# Sequence Variation at the Interface of a Three-Helix-Face Minibinder and the Toxin ParE1/3/4

The target is the toxin ParE1/3/4 from *Mesorhizobium*, possibly shown as a single domain of the full protein.

Target sequence: MAYKVTYRPLAVGDLDRIYDFIALDSAERAFSYVSRIRDHCDKLSEMPERGVPRDDLAPGVRTLSFERRVLIAYRVDHNAVRIVRVFYAGQDFPSEWVES

Starting binder, 79 residues: DRVRFFIRWYILYIEQAAGDNPKLQKIVEEFRREVEKAEEEELKDILEKYYKKFAAVSDNKEILELMRMLLRRVERELQ

Here is the predicted structure of the unmutated complex.
Amino acid sequence: MAYKVTYRPLAVGDLDRIYDFIALDSAERAFSYVSRIRDHCDKLSEMPERGVPRDDLAPGVRTLSFERRVLIAYRVDHNAVRIVRVFYAGQDFPSEWVES
Amino acid sequence: DRVRFFIRWYILYIEQAAGDNPKLQKIVEEFRREVEKAEEEELKDILEKYYKKFAAVSDNKEILELMRMLLRRVERELQ
């Protein structure tokens, strides 16, 4: 049975901010780009351990890149992948890990 | 319609957060149907209605936070 992929509210907010940034230029491209990010995350349902372990960020966190611009942070639980953050190009990792 | 695209995205997130809870899934289905029928000027009232409906059935904090985020987004888009 494939893992369920879910998005934490903070990750949804991250995606909204990526949308807003790209939408300054083109709302259509912003929608398409965020949809492609979500499609990439959804592939974790079949390959949940595809990302790189990043216990240095927080215990149990993995990261997966998208087009060298987006870093997707997630955790793997029993039968779920939880997308906790989505960082966009040039963002510094927070000094204190925050997820909700 | 940009507003409706955001609402549709959030309905997916909320559906995922509702999981296997049949009461919550029924509310999600009703919410989806009402949004599809509604005129743009009705959308804010529908969001407030369904926030209350979700809160009445469950203290699922994730769904309630997603609904608050959606309401703020729609308010900005309709300004």

Every structure here is computed rather than measured, and every verdict on binding is a prediction that rests on a modelled interface.

## 1. Arginine 2 to isoleucine

The first variant makes one swap near the start of the binder's helix 1, arginine 2 to isoleucine, and its predicted binding is weaker than that of the starting design, which remains the baseline. Arg2 hydrogen-bonds to the target's Tyr19 and lies against its ring. Ile2 hardly reaches that tyrosine. The likely reason is that isoleucine has no polar group with which to replace the hydrogen bond.

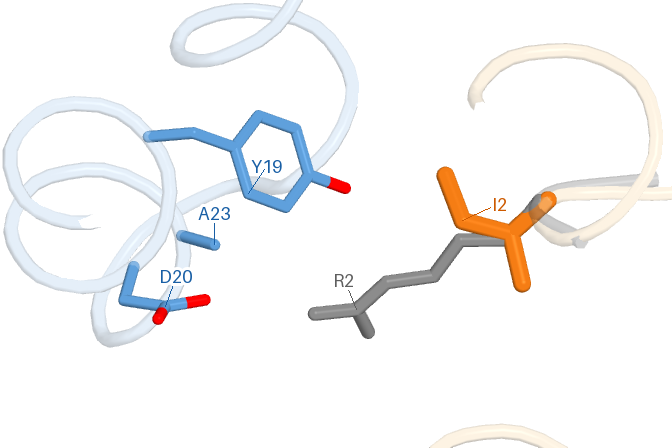
Arginine 2 (gray) to isoleucine (orange), with the target's Tyr19, Asp20 and Ala23 in blue. The close-ups each come from a single predicted structure, whose polar contacts are dashed; some don't hold up in repeat predictions, and the text doesn't count them.

## 2. Arginine 73 to leucine

This variant carries the swap arginine 73 to leucine in the binder's helix 4, and the modelled interface deteriorates severely. The baseline is unchanged. Arg73 forms a salt bridge with the target's Asp20, whereas Leu73 has only a marginal contact with the target's Asp16. The binder's Arg2 picks up a salt bridge with Asp20, but this does not rescue the prediction. An uncharged side chain probably suits this acidic patch poorly.

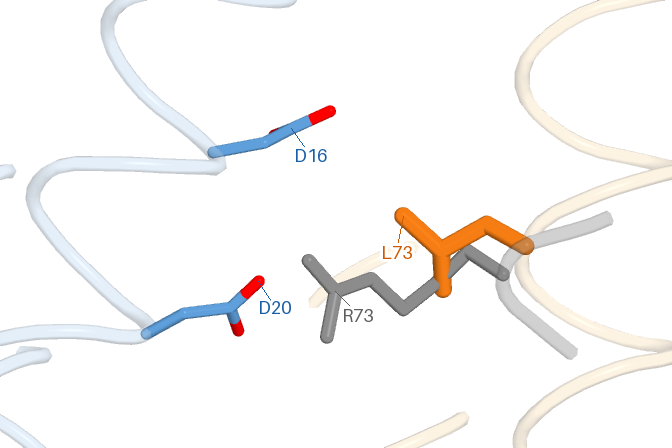
Arginine 73 to leucine, with the target's Asp16 and Asp20.

## 3. Glutamine 16 to glycine

Here the swap is glutamine 16 to glycine, towards the end of helix 1, and the variant comes out clearly ahead in the prediction. It becomes the new baseline. The side chain of Gln16 hydrogen-bonds to the backbone of the target's Val5 and rests on the target's Thr6. Gly16 gives up the hydrogen bond and keeps only a slight contact with Thr6. The contacts therefore do not explain the gain, since the listed changes are all losses.

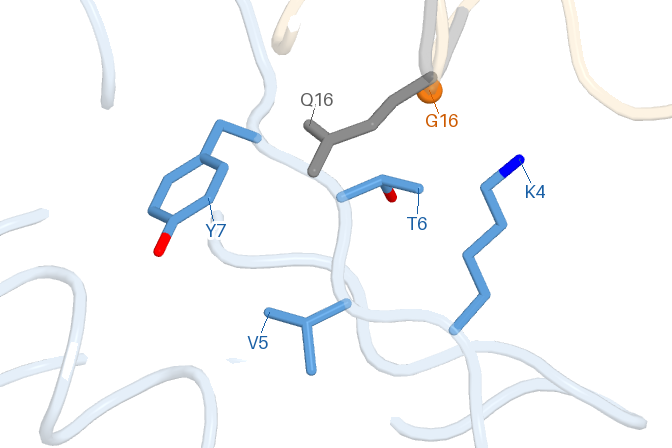
Glutamine 16 to glycine, with the target's Lys4, Val5, Thr6 and Tyr7.

## 4. Tryptophan 9 to phenylalanine

With tryptophan 9 to phenylalanine, in the middle of helix 1, predicted binding is essentially level with the baseline, which stays in place. Trp9 lies against the target's Tyr19, Phe31, Val34 and Arg38. Phe9 keeps the last three and loses Tyr19. A smaller aromatic ring seems to preserve enough of the nonpolar contact for the prediction to hold.

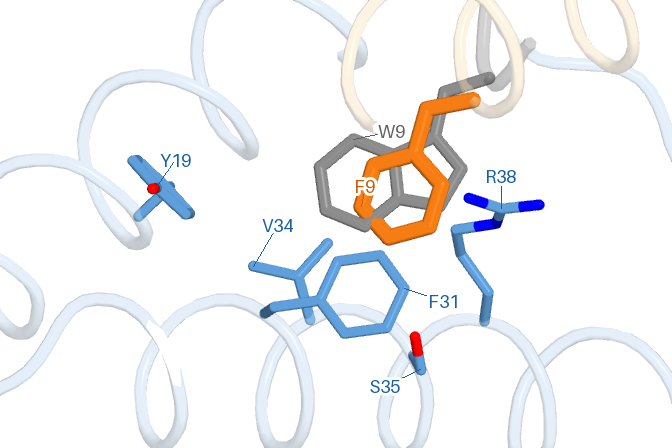
Tryptophan 9 to phenylalanine, with the target's Tyr19, Phe31, Val34, Ser35 and Arg38.

## 5. Leucine 12 to aspartate and glutamate 62 to aspartate

Two swaps arrive together, leucine 12 to aspartate in helix 1 and glutamate 62 to aspartate in helix 4, and the modelled interface plainly improves. Both are carried forward in a new baseline. Leu12 has little contact with the target's Arg38, while Asp12 forms a salt bridge with it. At position 62 the salt bridge with the target's Arg8 and the contact with Pro9 both survive, and Asp62 also lies against Arg8. Acidic side chains plausibly suit these two arginines, though the pair does not show how much either swap contributes.

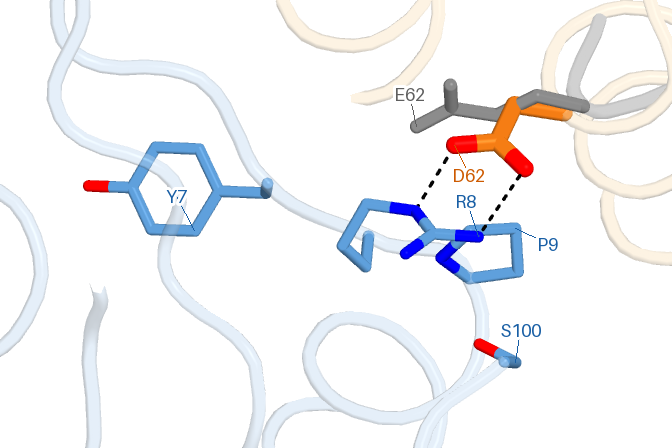
Glutamate 62 to aspartate, with the target's Tyr7, Arg8, Pro9 and Ser100.

## 6. Tyrosine 10 to methionine and methionine 69 to isoleucine

This variant combines tyrosine 10 to methionine in helix 1 with methionine 69 to isoleucine in helix 4, and it falls far behind the baseline in the prediction. Neither swap is kept. Tyr10 touches the target's Val12 and Asp16 and hydrogen-bonds to Asp16; Met10 retains only Val12. Met69 sits on the target's Pro9 and Val12, but Ile69 is left with a faint contact to Pro9. The binder's Arg73 and Arg76 gain salt bridges with Asp16, Trp9 gains contact with the target's Ser35 but loses Tyr19, and Asp62 no longer lies against Arg8. Lost polar and nonpolar contacts may both matter, and the two swaps cannot be separated.

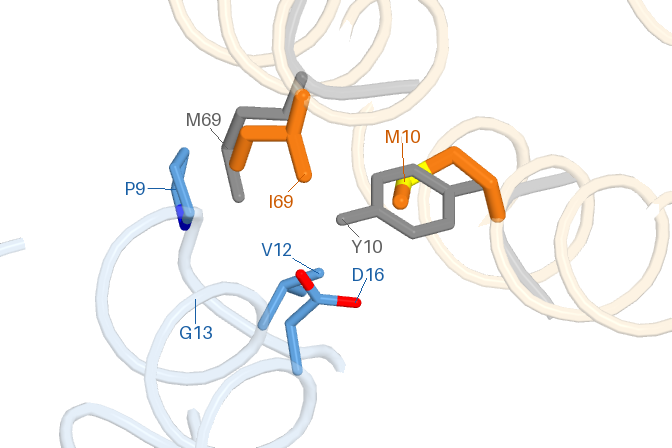
Tyrosine 10 to methionine and methionine 69 to isoleucine, with the target's Pro9, Val12, Gly13 and Asp16.

## 7. Tryptophan 9 to phenylalanine and arginine 76 to lysine

Tryptophan 9 to phenylalanine returns, now joined by arginine 76 to lysine in helix 4, and predicted binding is about equal to the baseline's. Nothing is carried forward. Phe9 again keeps the target's Phe31, Val34 and Arg38 while losing Tyr19. Arg76 has no steady contact with the target, and Lys76 comes only loosely near the target's Asp20. The second swap preserves the positive charge, which may be why so little changes there.

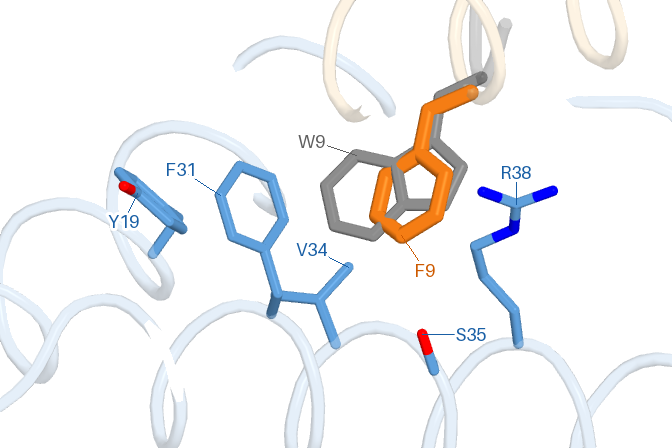
Tryptophan 9 to phenylalanine, with the target's Tyr19, Phe31, Val34, Ser35 and Arg38.

## 8. Tyrosine 13 to aspartate

The swap is tyrosine 13 to aspartate in helix 1, and the prediction shows no meaningful change, so the baseline stands. Tyr13 lies against the target's Tyr7, Val12 and Arg38. Asp13 still touches Tyr7 and Val12 and forms a salt bridge with Arg38, while Asp12 loses its own. Nearby, the binder's Arg2 gains a hydrogen bond to the target's Tyr19 and Trp9 loses its contact there. One acid apparently takes over from another at Arg38, which fits a level result.

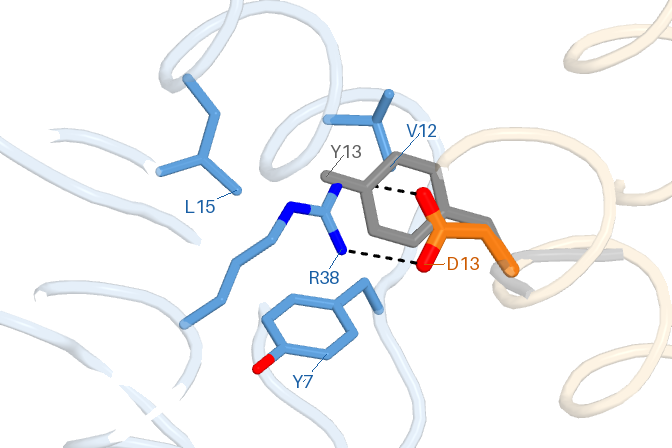
Tyrosine 13 to aspartate, with the target's Tyr7, Val12, Leu15 and Arg38.

## 9. Arginine 2 to isoleucine and arginine 76 to lysine

Arginine 2 to isoleucine is paired with arginine 76 to lysine, and the modelled interface neither improves nor deteriorates noticeably. The baseline is kept. In this baseline Arg2 lies against the target's Tyr19 and Ala27, without the hydrogen bond of the starting design; Ile2 moves its contact to the target's Phe31. Lys76 forms a salt bridge with the target's Asp20, where Arg76 has no steady partner. Even that added charge pairing brings no clear predicted gain in this combination.

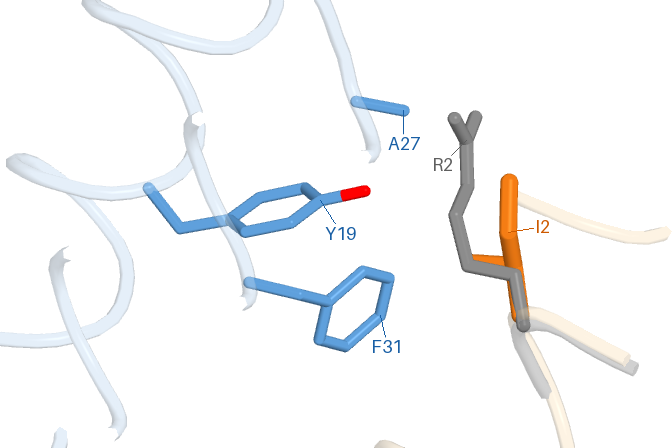
Arginine 2 to isoleucine, with the target's Tyr19, Ala27 and Phe31.

## 10. Arginine 2 to isoleucine

Arginine 2 to isoleucine now stands alone on the current baseline, and the two are nearly tied in the prediction. The baseline does not change. Ile2 exchanges the target's Tyr19 and Ala27 for Phe31. A nonpolar side chain beside a phenylalanine is a reasonable substitute, and here, unlike in the starting design, Arg2 has no hydrogen bond to lose.

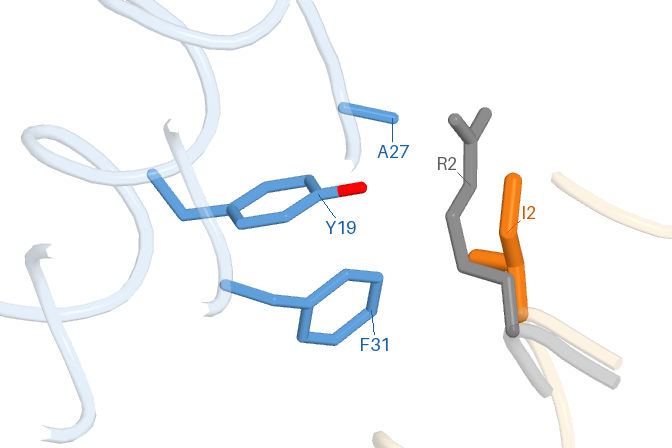
Arginine 2 to isoleucine on the current baseline, with the target's Tyr19, Ala27 and Phe31.

## 11. Phenylalanine 5 to tyrosine

Phenylalanine 5 to tyrosine, in helix 1, leaves predicted binding much as it is, and the baseline is retained. Phe5 lies against the target's Phe31, and so does Tyr5. The aromatic ring is preserved, and the added hydroxyl finds no new partner on the target, which is consistent with the flat outcome.

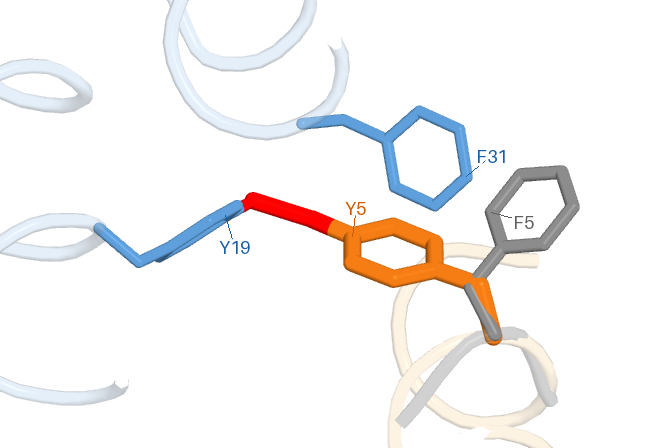
Phenylalanine 5 to tyrosine, with the target's Tyr19 and Phe31.

## 12. Arginine 2 to glutamine and arginine 73 to glutamate

This variant joins arginine 2 to glutamine with arginine 73 to glutamate, and the predicted loss is large. The baseline keeps both arginines. Gln2 has only a weak contact with the target's Ala27 and none with Tyr19. At position 73 the salt bridge with the target's Asp20 disappears, and Glu73 places a negative charge near the target's Asp16. Repulsion between like charges is a plausible cause, although the pair does not isolate it.

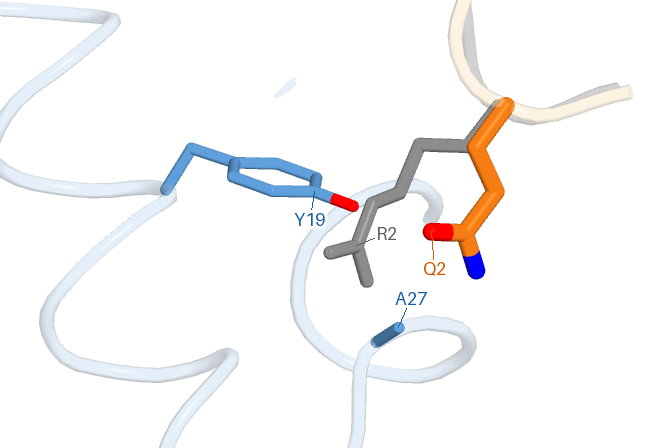
Arginine 2 to glutamine, with the target's Tyr19 and Ala27.

## 13. Phenylalanine 5 to glycine

With phenylalanine 5 to glycine, the variant finishes roughly level with the baseline, which is not replaced. Phe5 rests on the target's Phe31, and Gly5, having no side chain, all but loses that contact. The prediction hardly responds, so this contact probably adds little to the modelled interface.

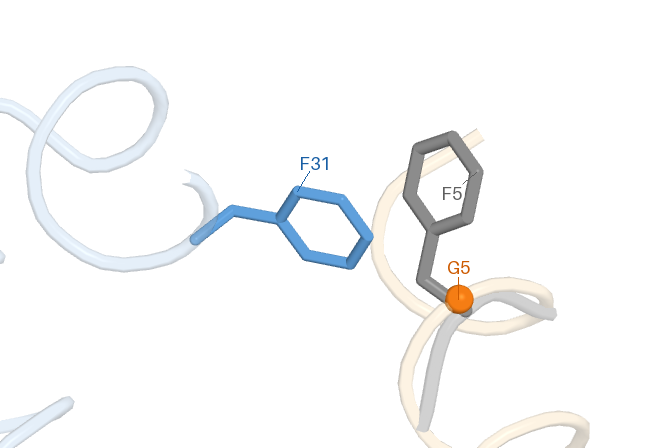
Phenylalanine 5 to glycine, with the target's Phe31.

## 14. Tryptophan 9 to phenylalanine

Tryptophan 9 to phenylalanine is now tried by itself on the current baseline, and predicted binding again stays about the same. The swap is not adopted. Phe9 holds the target's Phe31, Val34 and Arg38 and gives up Tyr19, just as it does in the earlier background. The remaining nonpolar contact appears sufficient.

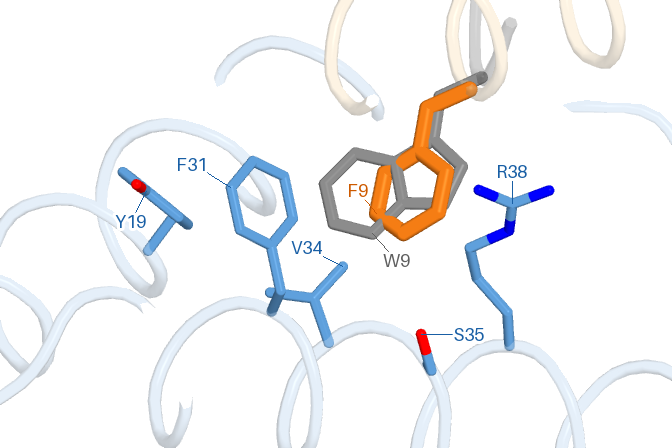
Tryptophan 9 to phenylalanine on the current baseline, with the target's Tyr19, Phe31, Val34, Ser35 and Arg38.

## 15. Tryptophan 9 to methionine

Tryptophan 9 to methionine removes the aromatic ring altogether, and the modelled interface is still rated about equal to the baseline, which remains. Met9 stays against the target's Phe31 and Arg38 but loses Tyr19 and Val34. The binder's Arg2 gains a hydrogen bond to Tyr19. A flexible nonpolar side chain seems acceptable here, perhaps helped by that new bond.

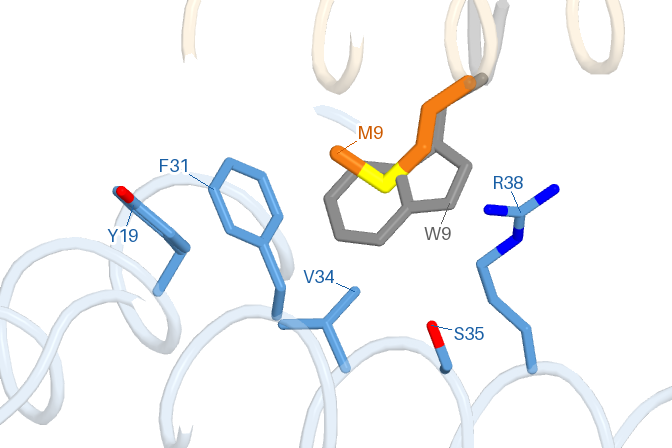
Tryptophan 9 to methionine, with the target's Tyr19, Phe31, Val34, Ser35 and Arg38.

## 16. Arginine 2 to isoleucine and tryptophan 9 to phenylalanine

Arginine 2 to isoleucine and tryptophan 9 to phenylalanine are combined, and the prediction puts the variant on a par with the baseline. Neither swap is carried forward. Ile2 touches the target's Ala27 and Phe31, and Phe9 keeps Phe31, Val34 and Arg38. Both residues lose Tyr19, yet the surviving nonpolar contacts appear to compensate.

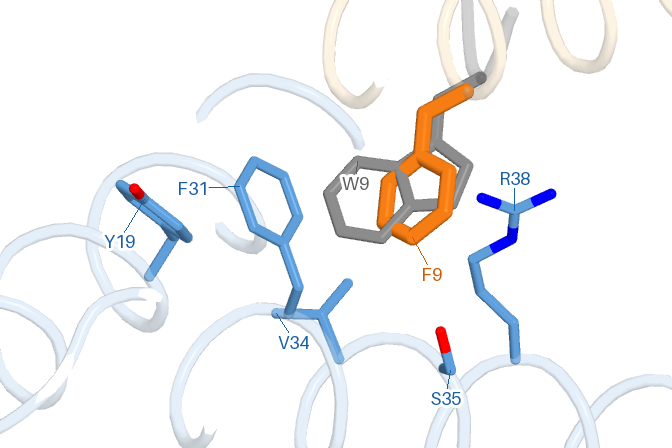
Tryptophan 9 to phenylalanine, with the target's Tyr19, Phe31, Val34, Ser35 and Arg38.

## 17. Phenylalanine 6 to tyrosine

Phenylalanine 6 to tyrosine, in helix 1, brings no clear predicted gain or loss, and the baseline stays. Phe6 lies against the target's Tyr19. Tyr6 keeps that contact, adds one with the target's Asp16 and hydrogen-bonds to it, while the binder's Arg73 also comes to lie against Asp16. The contacts alone do not show why these additions leave the prediction unmoved.

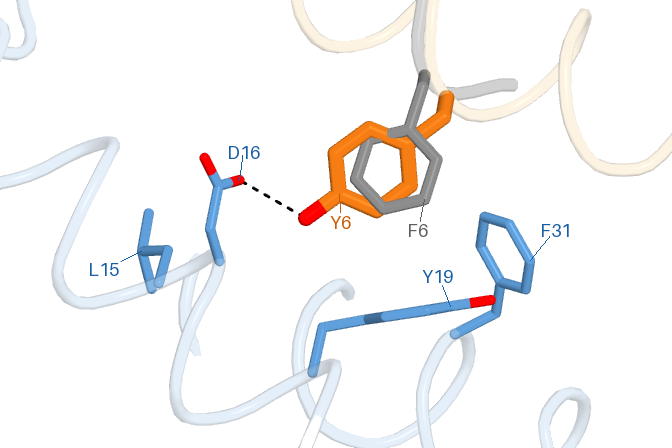
Phenylalanine 6 to tyrosine, with the target's Leu15, Asp16, Tyr19 and Phe31.

## 18. Arginine 2 to histidine

Arginine 2 to histidine gives a variant that the prediction cannot clearly separate from the baseline, so Arg2 is retained. His2 leaves the target's Tyr19 and Ala27 and lies against Phe31, as isoleucine does. Histidine's ring can make such a contact, which may offset what is lost.

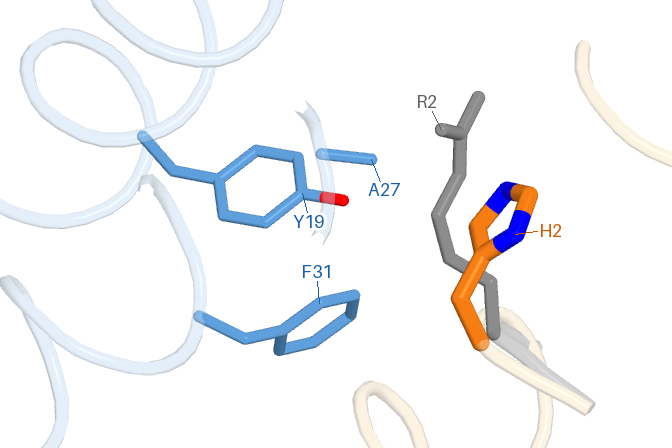
Arginine 2 to histidine, with the target's Tyr19, Ala27 and Phe31.

## 19. Phenylalanine 5 to glycine and tyrosine 13 to aspartate

Phenylalanine 5 to glycine is combined with tyrosine 13 to aspartate, and predicted binding once more stays close to the baseline's. Neither swap is kept. Gly5 nearly loses the target's Phe31. Asp13 keeps Tyr7 and Val12 and forms a salt bridge with Arg38, as Asp12 loses its own. Trp9 trades the target's Tyr19 for Ser35, and Asp62 no longer lies against Arg8. The retained acid at Arg38 may again cushion the change.

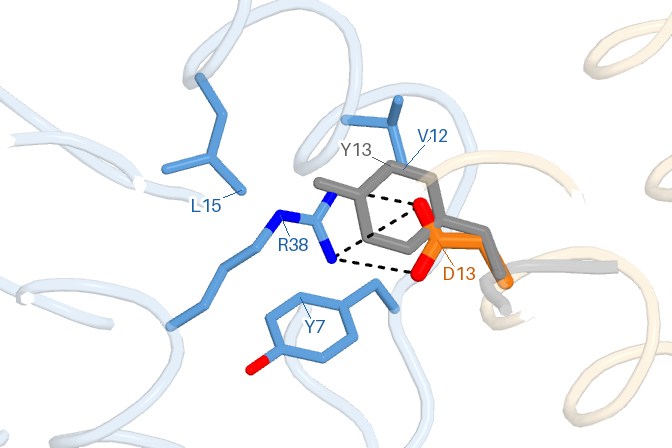
Tyrosine 13 to aspartate, with the target's Tyr7, Val12, Leu15 and Arg38.

## 20. The final design

The last baseline is the best design overall. It differs from the start by leucine 12 to aspartate, glutamine 16 to glycine and glutamate 62 to aspartate, and its predicted binding is far stronger.

Final binder: DRVRFFIRWYIDYIEGAAGDNPKLQKIVEEFRREVEKAEEEELKDILEKYYKKFAAVSDNKDILELMRMLLRRVERELQ

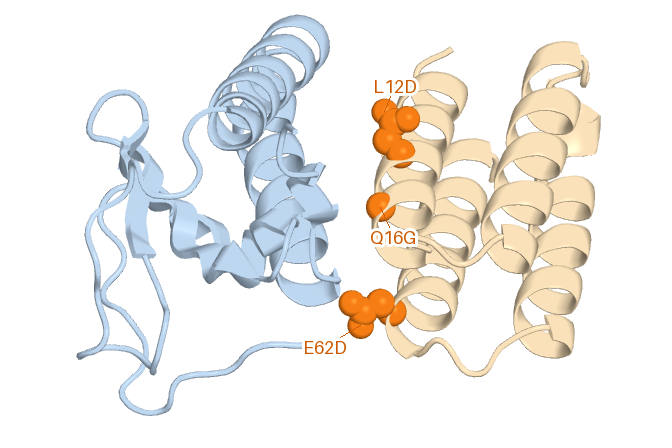
The whole final complex, with the target in pale blue, the binder in pale orange and the side chains that differ from the start as orange spheres.

## 21. What this target wants from a binder

The predictions most clearly favor a positive charge at binder position 73, facing the target's Asp16 and Asp20. Leucine there is costly by itself, and glutamate is costly alongside a swap at position 2. Acidic side chains at 12 and 62 suit the target's Arg38 and Arg8, although their gain is known only as a pair. An acid at 13 can take over the pairing with Arg38 without a clear net benefit.

Tyr10 and Met69, which meet Val12, Asp16 and Pro9 on the target, are best left alone: replacing both is very unfavorable, but which one matters more is unresolved. Position 9 accepts tryptophan, phenylalanine or methionine, so a sizeable nonpolar side chain against Phe31 and Arg38 is enough. Position 6 accepts either phenylalanine or tyrosine.

Position 5 tolerates even glycine, so its contact with Phe31 is a weak anchor. Position 2 depends on context: isoleucine is unfavorable where arginine hydrogen-bonds to Tyr19, and neutral once that bond is absent. Glycine at 16 is favored for reasons the contacts do not reveal. Above all, the predictions advise against removing or reversing the charge at position 73, and they caution that an added contact does not always bring a predicted gain.